Mutating a nanobody against a DUF2203 family protein from Chloroflexota

The target had the sequence: MERRQFTLDEANALVPWLEETFQRLANMRREQTDAQSRLDELLEHRGSNGSSSSNETMQQAQGNVDRLARLMEEGFQDILAEGIIVRDVATGLVDFPSQREGREVFLCWIRGEEPIDFWHETNRGFAHRQPL

The starting nanobody, numbered sequentially along its chain, was: QVQLVESGGGSAQPGGSLRLSCAVSGSTLNILALGWFRQAPGKQRELVARILYKSGRTNYADSVKGRFTISRDNGWNTVYLQSNSLKPEDSAVYYCNVTVEDFRELGGLQYWGQGTQVTVSS

Here is the predicted structure of the unmutated complex.
């Protein structure tokens, strides 16, 4: 078993897709936060109105939270399936395993960068990345 | 661990078809993707086709788009490559590949089959 090795060109070709994917994940995260706030509000007022209609509304709110969690997990899994290492989902920080001068390094990308301009050793992280 | 067994290789005439199959067994791992790669003598192994397990999204090498189709059975334990309109440049050893989740690092690990030869006569 082994990690997929990316050329710089292969990794750069995925950057537009990563931007779109992280934007979609960010949108779903905001929507889930809204759905969770709605659920919390309904639960806070449960004691004052425990009707069947109120319980069905809480079930729908819970269903939205669960659906968004599932969709976000699917988006995250799609990134992993390409062989990309996800370091931070919220900021959109990823590493691409690559070869440099006969050894494995990581091409480093964070959401908003275009093109990929940095790399680091496999035992280092974002703070120690170097220009290509 | 994961075992991958390819079949369906062999000889074809130009314009002919072959259907490659890969049986995936022995896995309790979270499968992320299934695919086919190929390697001709003196060349690097290249992606032919990949299908993502959850989304079903496919990716094809430009050289095979419109001619090859990747699919899987409903149980996802077999992945297929329908290879139509074969050309001599399609001759290679074809490898089945599976990507599984690496729980120790948030990334994917790949497993490879033994390979099956496809030869398209000139």
């Amino acid at each position: 078993m082994e990690r997929r090795q990316f050329t710089l060109d292969e990794a750069n070709a995925l950057v537009p897709w990563l931007e779109e994917t992280f934007q979609r994940l960010a949108n779903m995260r905001r929507e889930q936060t809204d759905a969770q706030s709605r659920l919390d509000e309904l639960l806070e007022h449960r004691g004052s109105n425990g009707s069947s209609s109120s319980n069905e509304t809480m079930q729908q709110a819970q269903g939205n939270v669960d659906r968004l969690a599932r969709l976000m997990e699917e988006g995250f899994q799609d990134i992993l399936a390409e062989g990309i290492i996800v370091r931070d989902v919220a900021t959109g920080l990823v590493d691409f395993p690559s070869q440099r001068e006969g050894r494995e390094v990581f091409l480093c990308w964070i959401r908003g960068e275009e093109p990929i301009d940095f790399w680091h050793e496999t035992n280092r992280g974002f703070a120690h990345r170097q220009p290509l | 661990q994961v075992q991958l067994v390819e079949s369906g290789g062999g000889s074809a005439q130009p314009g002919g078809s072959l259907r490659l199959s890969c049986a995936v067994s022995g896995s309790t791992l979270n499968i992320l993707a299934l695919g086919w790669f190929r390697q001709a003598p003196g060349k690097q192994r290249e992606l032919v086709a990949r299908i993502l397990y959850k989304s079903g999204r496919t990716n094809y090498a430009d050289s095979v788009k419109g001619r090859f189709t990747i699919s899987r059975d409903n149980g996802w334990n077999t992945v297929y490559l329908q290879s139509n309109s074969l050309k001599p440049e399609d001759s290679a050893v074809y490898y089945c590949n599976v990507t599984v989740e690496d729980f120790r690092e948030l990334g994917g690990l790949q497993y490879w089959g033994q390979g099956t030869q496809v030869t398209v006569s000139s």

Binding was never measured, and every structure and effect described here is a computational prediction.

In round 1, introducing L32->P/S55->N into the nanobody was predicted to impair binding. In CDR1, L32 had rested against the target's helical L80 and A81, while S55 in CDR2 had only grazed target D78. The variant could not be placed reliably on the target. Proline may have removed a hydrophobic contact or distorted the loop, but its effect could not be separated from that of the asparagine.

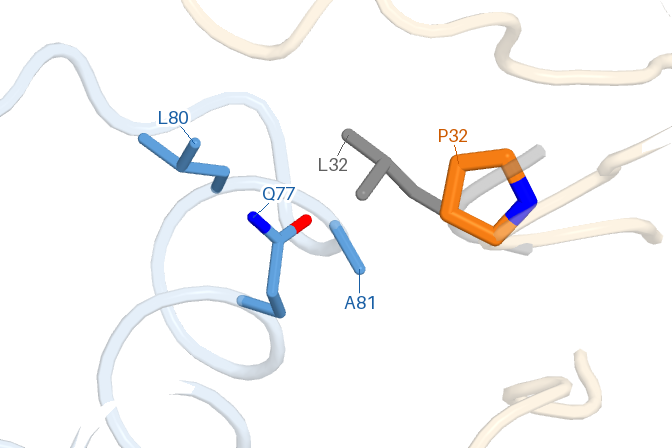
L32->P overlaid on the earlier pose near target Q77, L80 and A81, with the old side chain in gray, the new one in orange and target residues in blue. Only one of the repeated predictions is pictured each time, with dashes for its possible hydrogen bonds; the text goes by what most predictions agree on, which may be fewer bonds.

In round 2, the predicted affinity conferred by T99->H/G108->S trailed that of the best design so far, still the starting sequence. Both CDR3 positions had lain at the edge of contact with target L80. No dependable complex emerged, perhaps because these spots had little room for larger side chains.

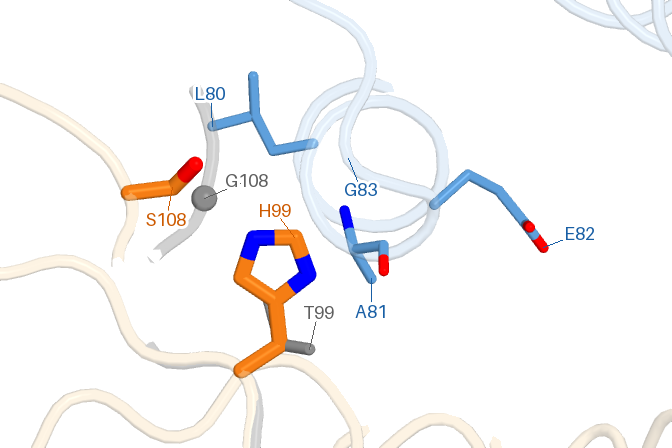
T99->H/G108->S overlaid on the earlier pose beside target L80, A81, E82 and G83.

In round 3, modelled binding deteriorated after R50->M/L52->V. In CDR2, R50 had formed a salt bridge with target E82, despite lying near the similarly charged target R4, and L52 had leaned on target D78. Methionine cannot form that bridge and valine has a shorter reach. Either change might explain why the variant had no well-defined binding position.

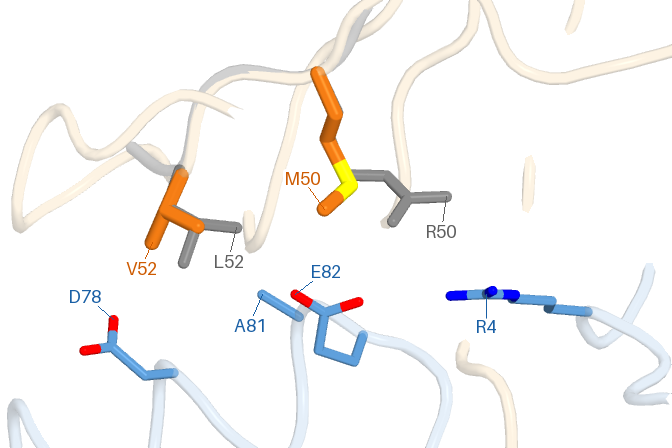
R50->M/L52->V overlaid on the earlier pose among target R4, D78, A81 and E82.

In round 4, L32->G/E105->T was flagged as a possible affinity loss. Glycine removed the side chain that had covered target L80 and A81, and threonine removed the CDR3 charge that had paired with target R3. The resulting complex was too uncertain to interpret, and the starting design was kept.

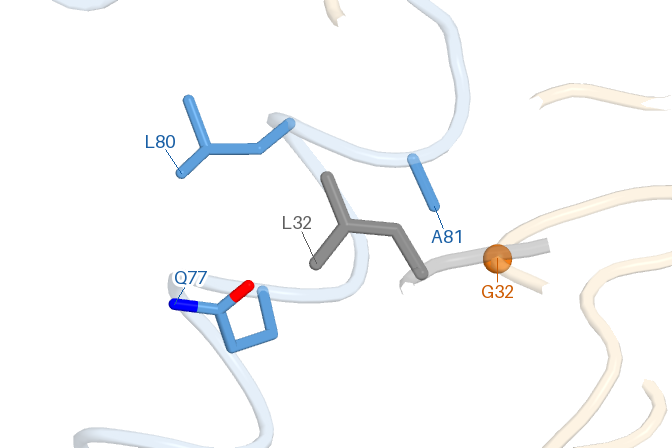
L32->G near target Q77, L80 and A81.

In round 5, the predicted interaction strengthened once K54->L/E101->R was introduced. In CDR2, K54 had only brushed target E74, whereas leucine lay against E73, E74 and Q77 of the target helix, presumably using the nonpolar stems of those side chains. In CDR3, E101 had hydrogen-bonded to target Q77 and touched L80. Arginine kept the L80 contact, added target F76 and formed a salt bridge with target E73, a good match for an acidic helix with exposed hydrophobic residues. Elsewhere, nanobody R57 lost contact with target W17, and nanobody Q110 with target R4. The pair was carried forward, although neither mutation could be credited alone.

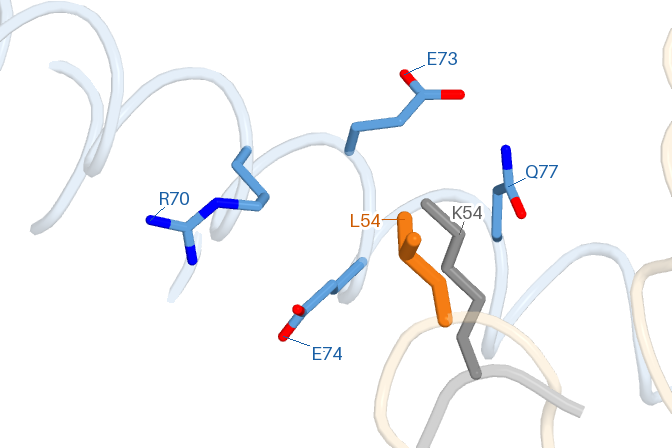
K54->L beside target R70, E73, E74 and Q77.

In round 6, introducing L54->Y/L109->Y into this new best design greatly weakened predicted binding. L54 had fitted against the target helix, and L109 in CDR3 against the target's N-terminal M1. Two bulky rings may have been hard to accommodate, but with no trustworthy arrangement of the chains, no particular clash could be identified.

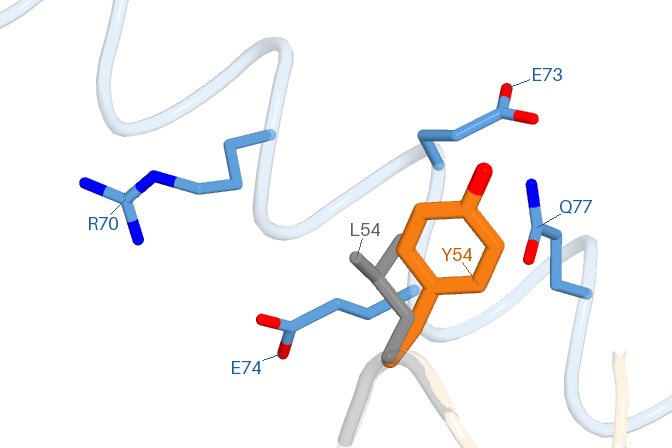
L54->Y overlaid on the earlier pose near target R70, E73, E74 and Q77.

In round 7, L32->Q/Q110->H was predicted to impair binding severely, and the variant found no reliable position. L32, which by now contacted target Q77 as well as L80 and A81, had given way to a polar residue less suited to that patch. Q110 in CDR3 had made a main-chain hydrogen bond with target E2, which histidine could in principle also make. Suspicion therefore fell on position 32, though without proof.

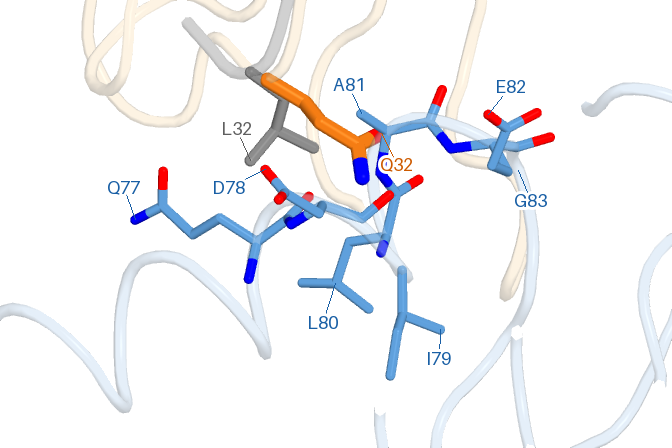
L32->Q overlaid on the earlier pose along target residues Q77 to G83.

In round 8, the computed affinity with L54->P/R57->Y fell far below that of the best design so far. Proline replaced the leucine lying on target E73, E74 and Q77, and may have constrained CDR2. Tyrosine removed the charge that R57, in the same loop, had placed near target R24, but also its salt bridge with target D78. No credible complex remained.

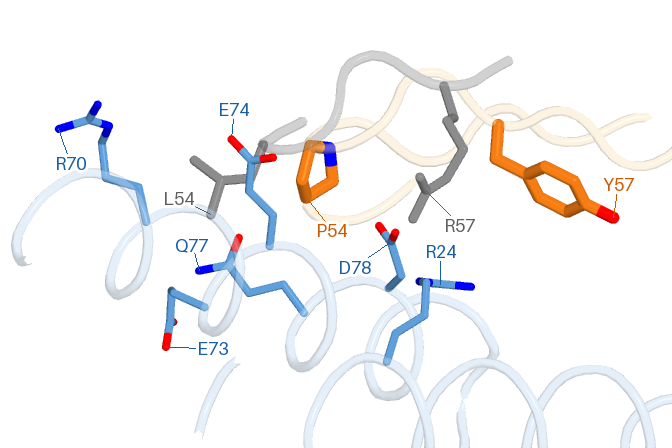
L54->P/R57->Y with target R24, R70, E73, E74, Q77 and D78.

In round 9, modelled binding deteriorated sharply after L54->V/R101->E, and the placement again became uncertain. Valine shortened the side chain facing the helix, while glutamate restored a negative charge where arginine had paired with target E73. Undoing both of the features added in round 5 probably accounted for the loss.

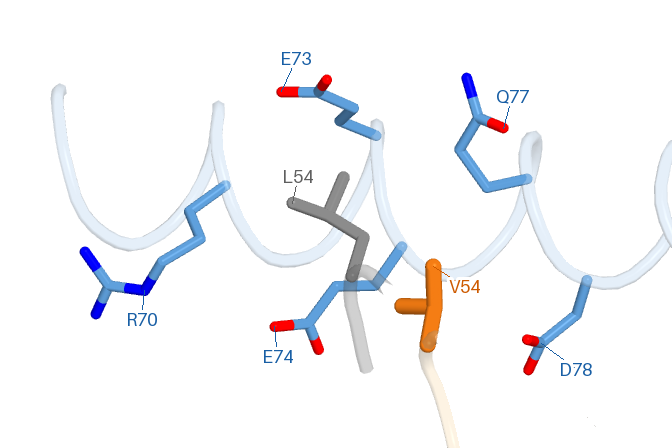
L54->V near target R70, E73, E74, Q77 and D78.

In round 10, R101->F/G108->E was flagged as a possible large affinity loss. Phenylalanine might have suited target F76 and L80, but could not replace the arginine's salt bridge with target E73. Glutamate put bulk and charge where G108 had skimmed target R3 and L80. As in round 2, a variant with a side chain at position 108 could not be positioned with confidence.

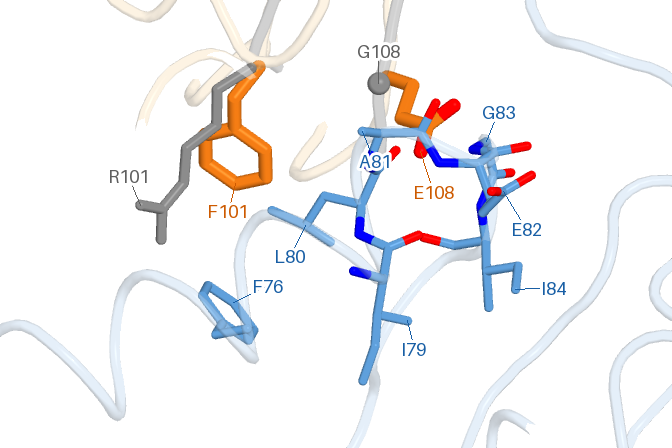
R101->F/G108->E overlaid on the earlier pose near target F76 and residues I79 to I84.

In round 11, the predicted interaction weakened greatly once R57->Y/L109->P was introduced. The salt bridge to target D78 was again forfeited, and proline replaced the leucine touching target M1. Neither variant carrying Y57 gave a dependable complex, which suggested that the bridge mattered, although each also carried a proline that could have been responsible.

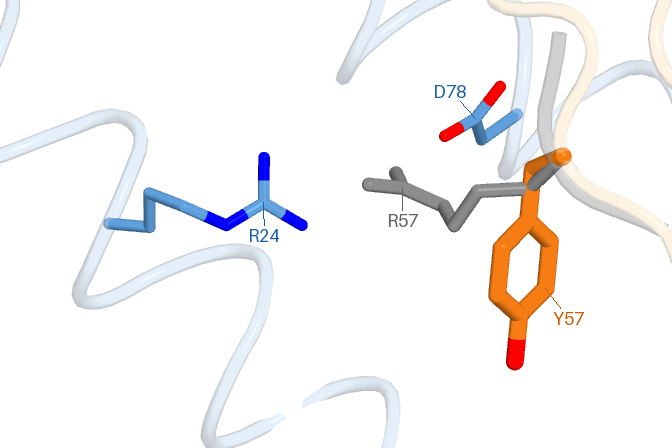
R57->Y overlaid on the earlier pose near target R24 and D78.

In round 12, introducing L106->F/Q110->R into the best design so far, still that of round 5, improved predicted binding. Both CDR3 positions kept their main-chain hydrogen bonds, 106 with V86 in a target strand and 110 with target E2. R110 also lay against target R4, and the added contact may have outweighed the repulsion between their charges. F106 showed no new contact, so the gain was only partly explained. Both mutations were retained.

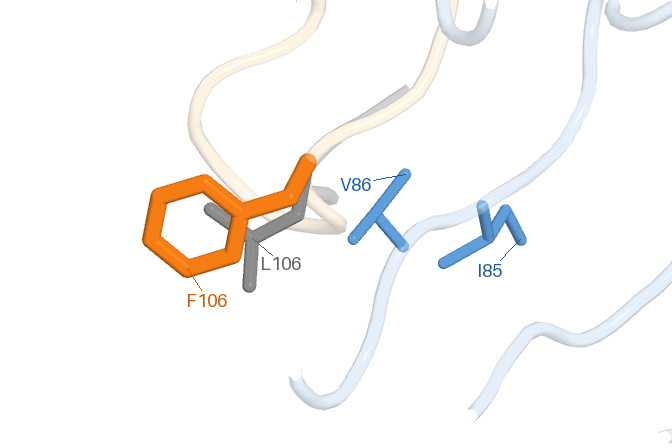
L106->F beside target I85 and V86.

In round 13, L52->I/G107->D was predicted to impair binding severely. Isoleucine, like the leucine before it, made only marginal contact with target D78 and A81. In CDR3, G107 had hovered near target L80, I84 and I85, whereas aspartate contacted I85 and formed a salt bridge with target R3. Nanobody F106 also gained contact with target V86. These additions did not explain the loss, though stripping water from a charge in such nonpolar surroundings may have been costly.

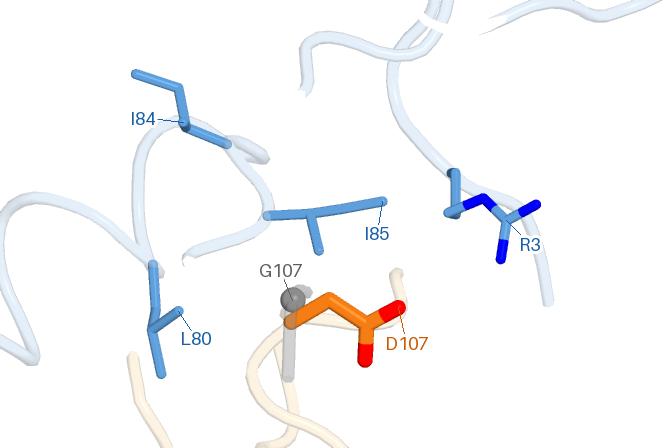
G107->D among target R3, L80, I84 and I85.

In round 14, the predicted affinity conferred by L54->Y/Y111->F trailed that of the round 12 design. Tyrosine met the same target residues as leucine had, E73, E74 and Q77, and position 111 in CDR3 still touched target M1. The contacts offered no clear reason for the decline. They did show that a ring could be accommodated at 54, so its bulk alone was unlikely to explain round 6.

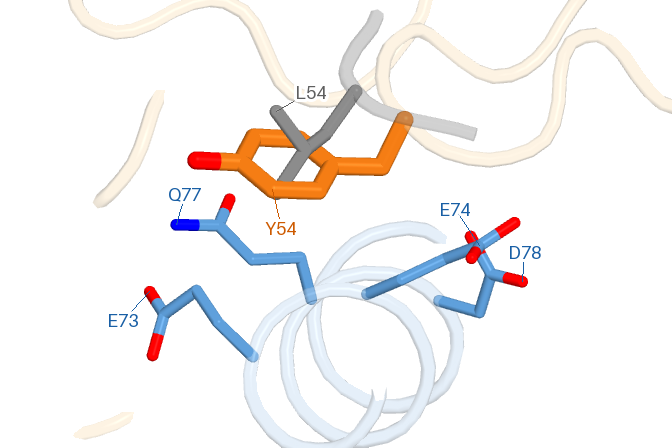
L54->Y against target E73, E74, Q77 and D78.

In round 15, modelled binding deteriorated markedly after L54->T/E105->K. The shorter threonine still reached target E74 and Q77 but no longer E73. E105, which in the best design so far paired with target R87, became a lysine close to target R3. Less coverage of the helix and an attraction turned into a repulsion were both plausible causes.

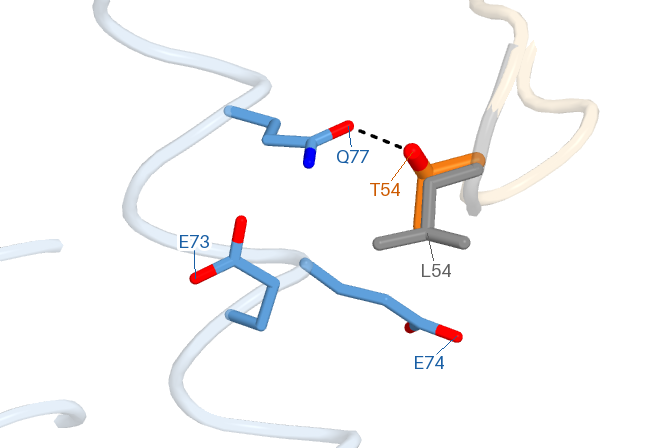
L54->T beside target E73, E74 and Q77.

In round 16, G107->T/Y111->R was flagged as a possible affinity gain. Where glycine had made little contact, threonine hydrogen-bonded to the target backbone at G83 and I84 and rested on I85. Its hydroxyl and methyl groups seemed to suit this partly polar, partly nonpolar site without bringing the charge of aspartate. R111 kept the contact with target M1. Elsewhere in CDR3, T99 gained contact with target A81, V100 with target M1, and G108 formed a main-chain hydrogen bond with target L80, while E105 lost its bridge to target R87. The changes suggested a closer seating of the loop, and both mutations were kept.

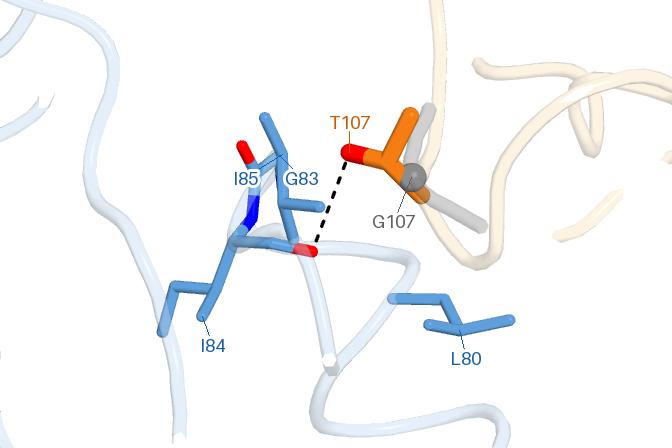
G107->T among target L80, G83, I84 and I85.

The round 16 design was the best overall, with a confidently modelled interface and predicted binding far better than at the start. It carried K54->L/E101->R/L106->F/G107->T/Q110->R/Y111->R, giving the sequence: QVQLVESGGGSAQPGGSLRLSCAVSGSTLNILALGWFRQAPGKQRELVARILYLSGRTNYADSVKGRFTISRDNGWNTVYLQSNSLKPEDSAVYYCNVTVRDFREFTGLRRWGQGTQVTVSS

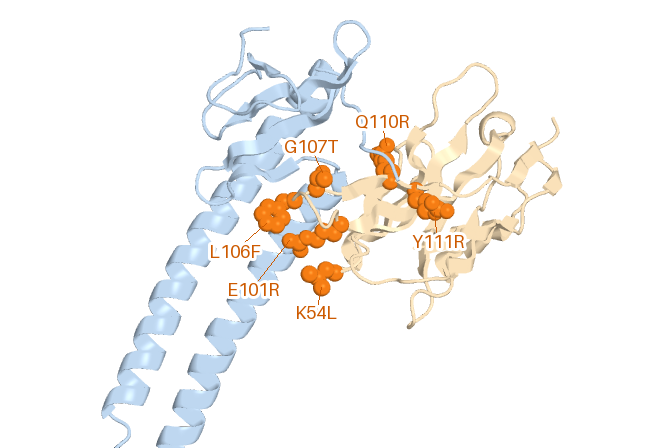
The whole final complex, with the target in pale blue, the nanobody in pale orange and the side chains that differ from the start as orange spheres.

Taken together, the predictions favored a binder that matched both the charges and the nonpolar surface of the target helix. Nanobody R101, R57 and R50 paired with target E73, D78 and E82, respectively. Leucine at nanobody position 32 covered target Q77, L80 and A81, and leucine at 54 covered E73, E74 and Q77.

In CDR3, the predictions favored an acidic residue at 105 facing target R3, phenylalanine at 106 against target F76, a small neutral hydrogen-bonding side chain at 107, and glycine at 108. Main-chain hydrogen bonds from 106, 108 and 110 held the loop to target V86, L80 and E2. The long side chains of L109, R110 and R111 lay along the target's N-terminus, where framework W112 also hydrogen-bonded to E2.

The predictions disfavored variants that gave up the salt bridges to the helix, replaced leucine at 32 or 54, put proline at contact positions, reversed the charge at 105, placed aspartate at 107 or added a side chain at 108. Because the mutations came in pairs, these preferences remained inferences about each individual position.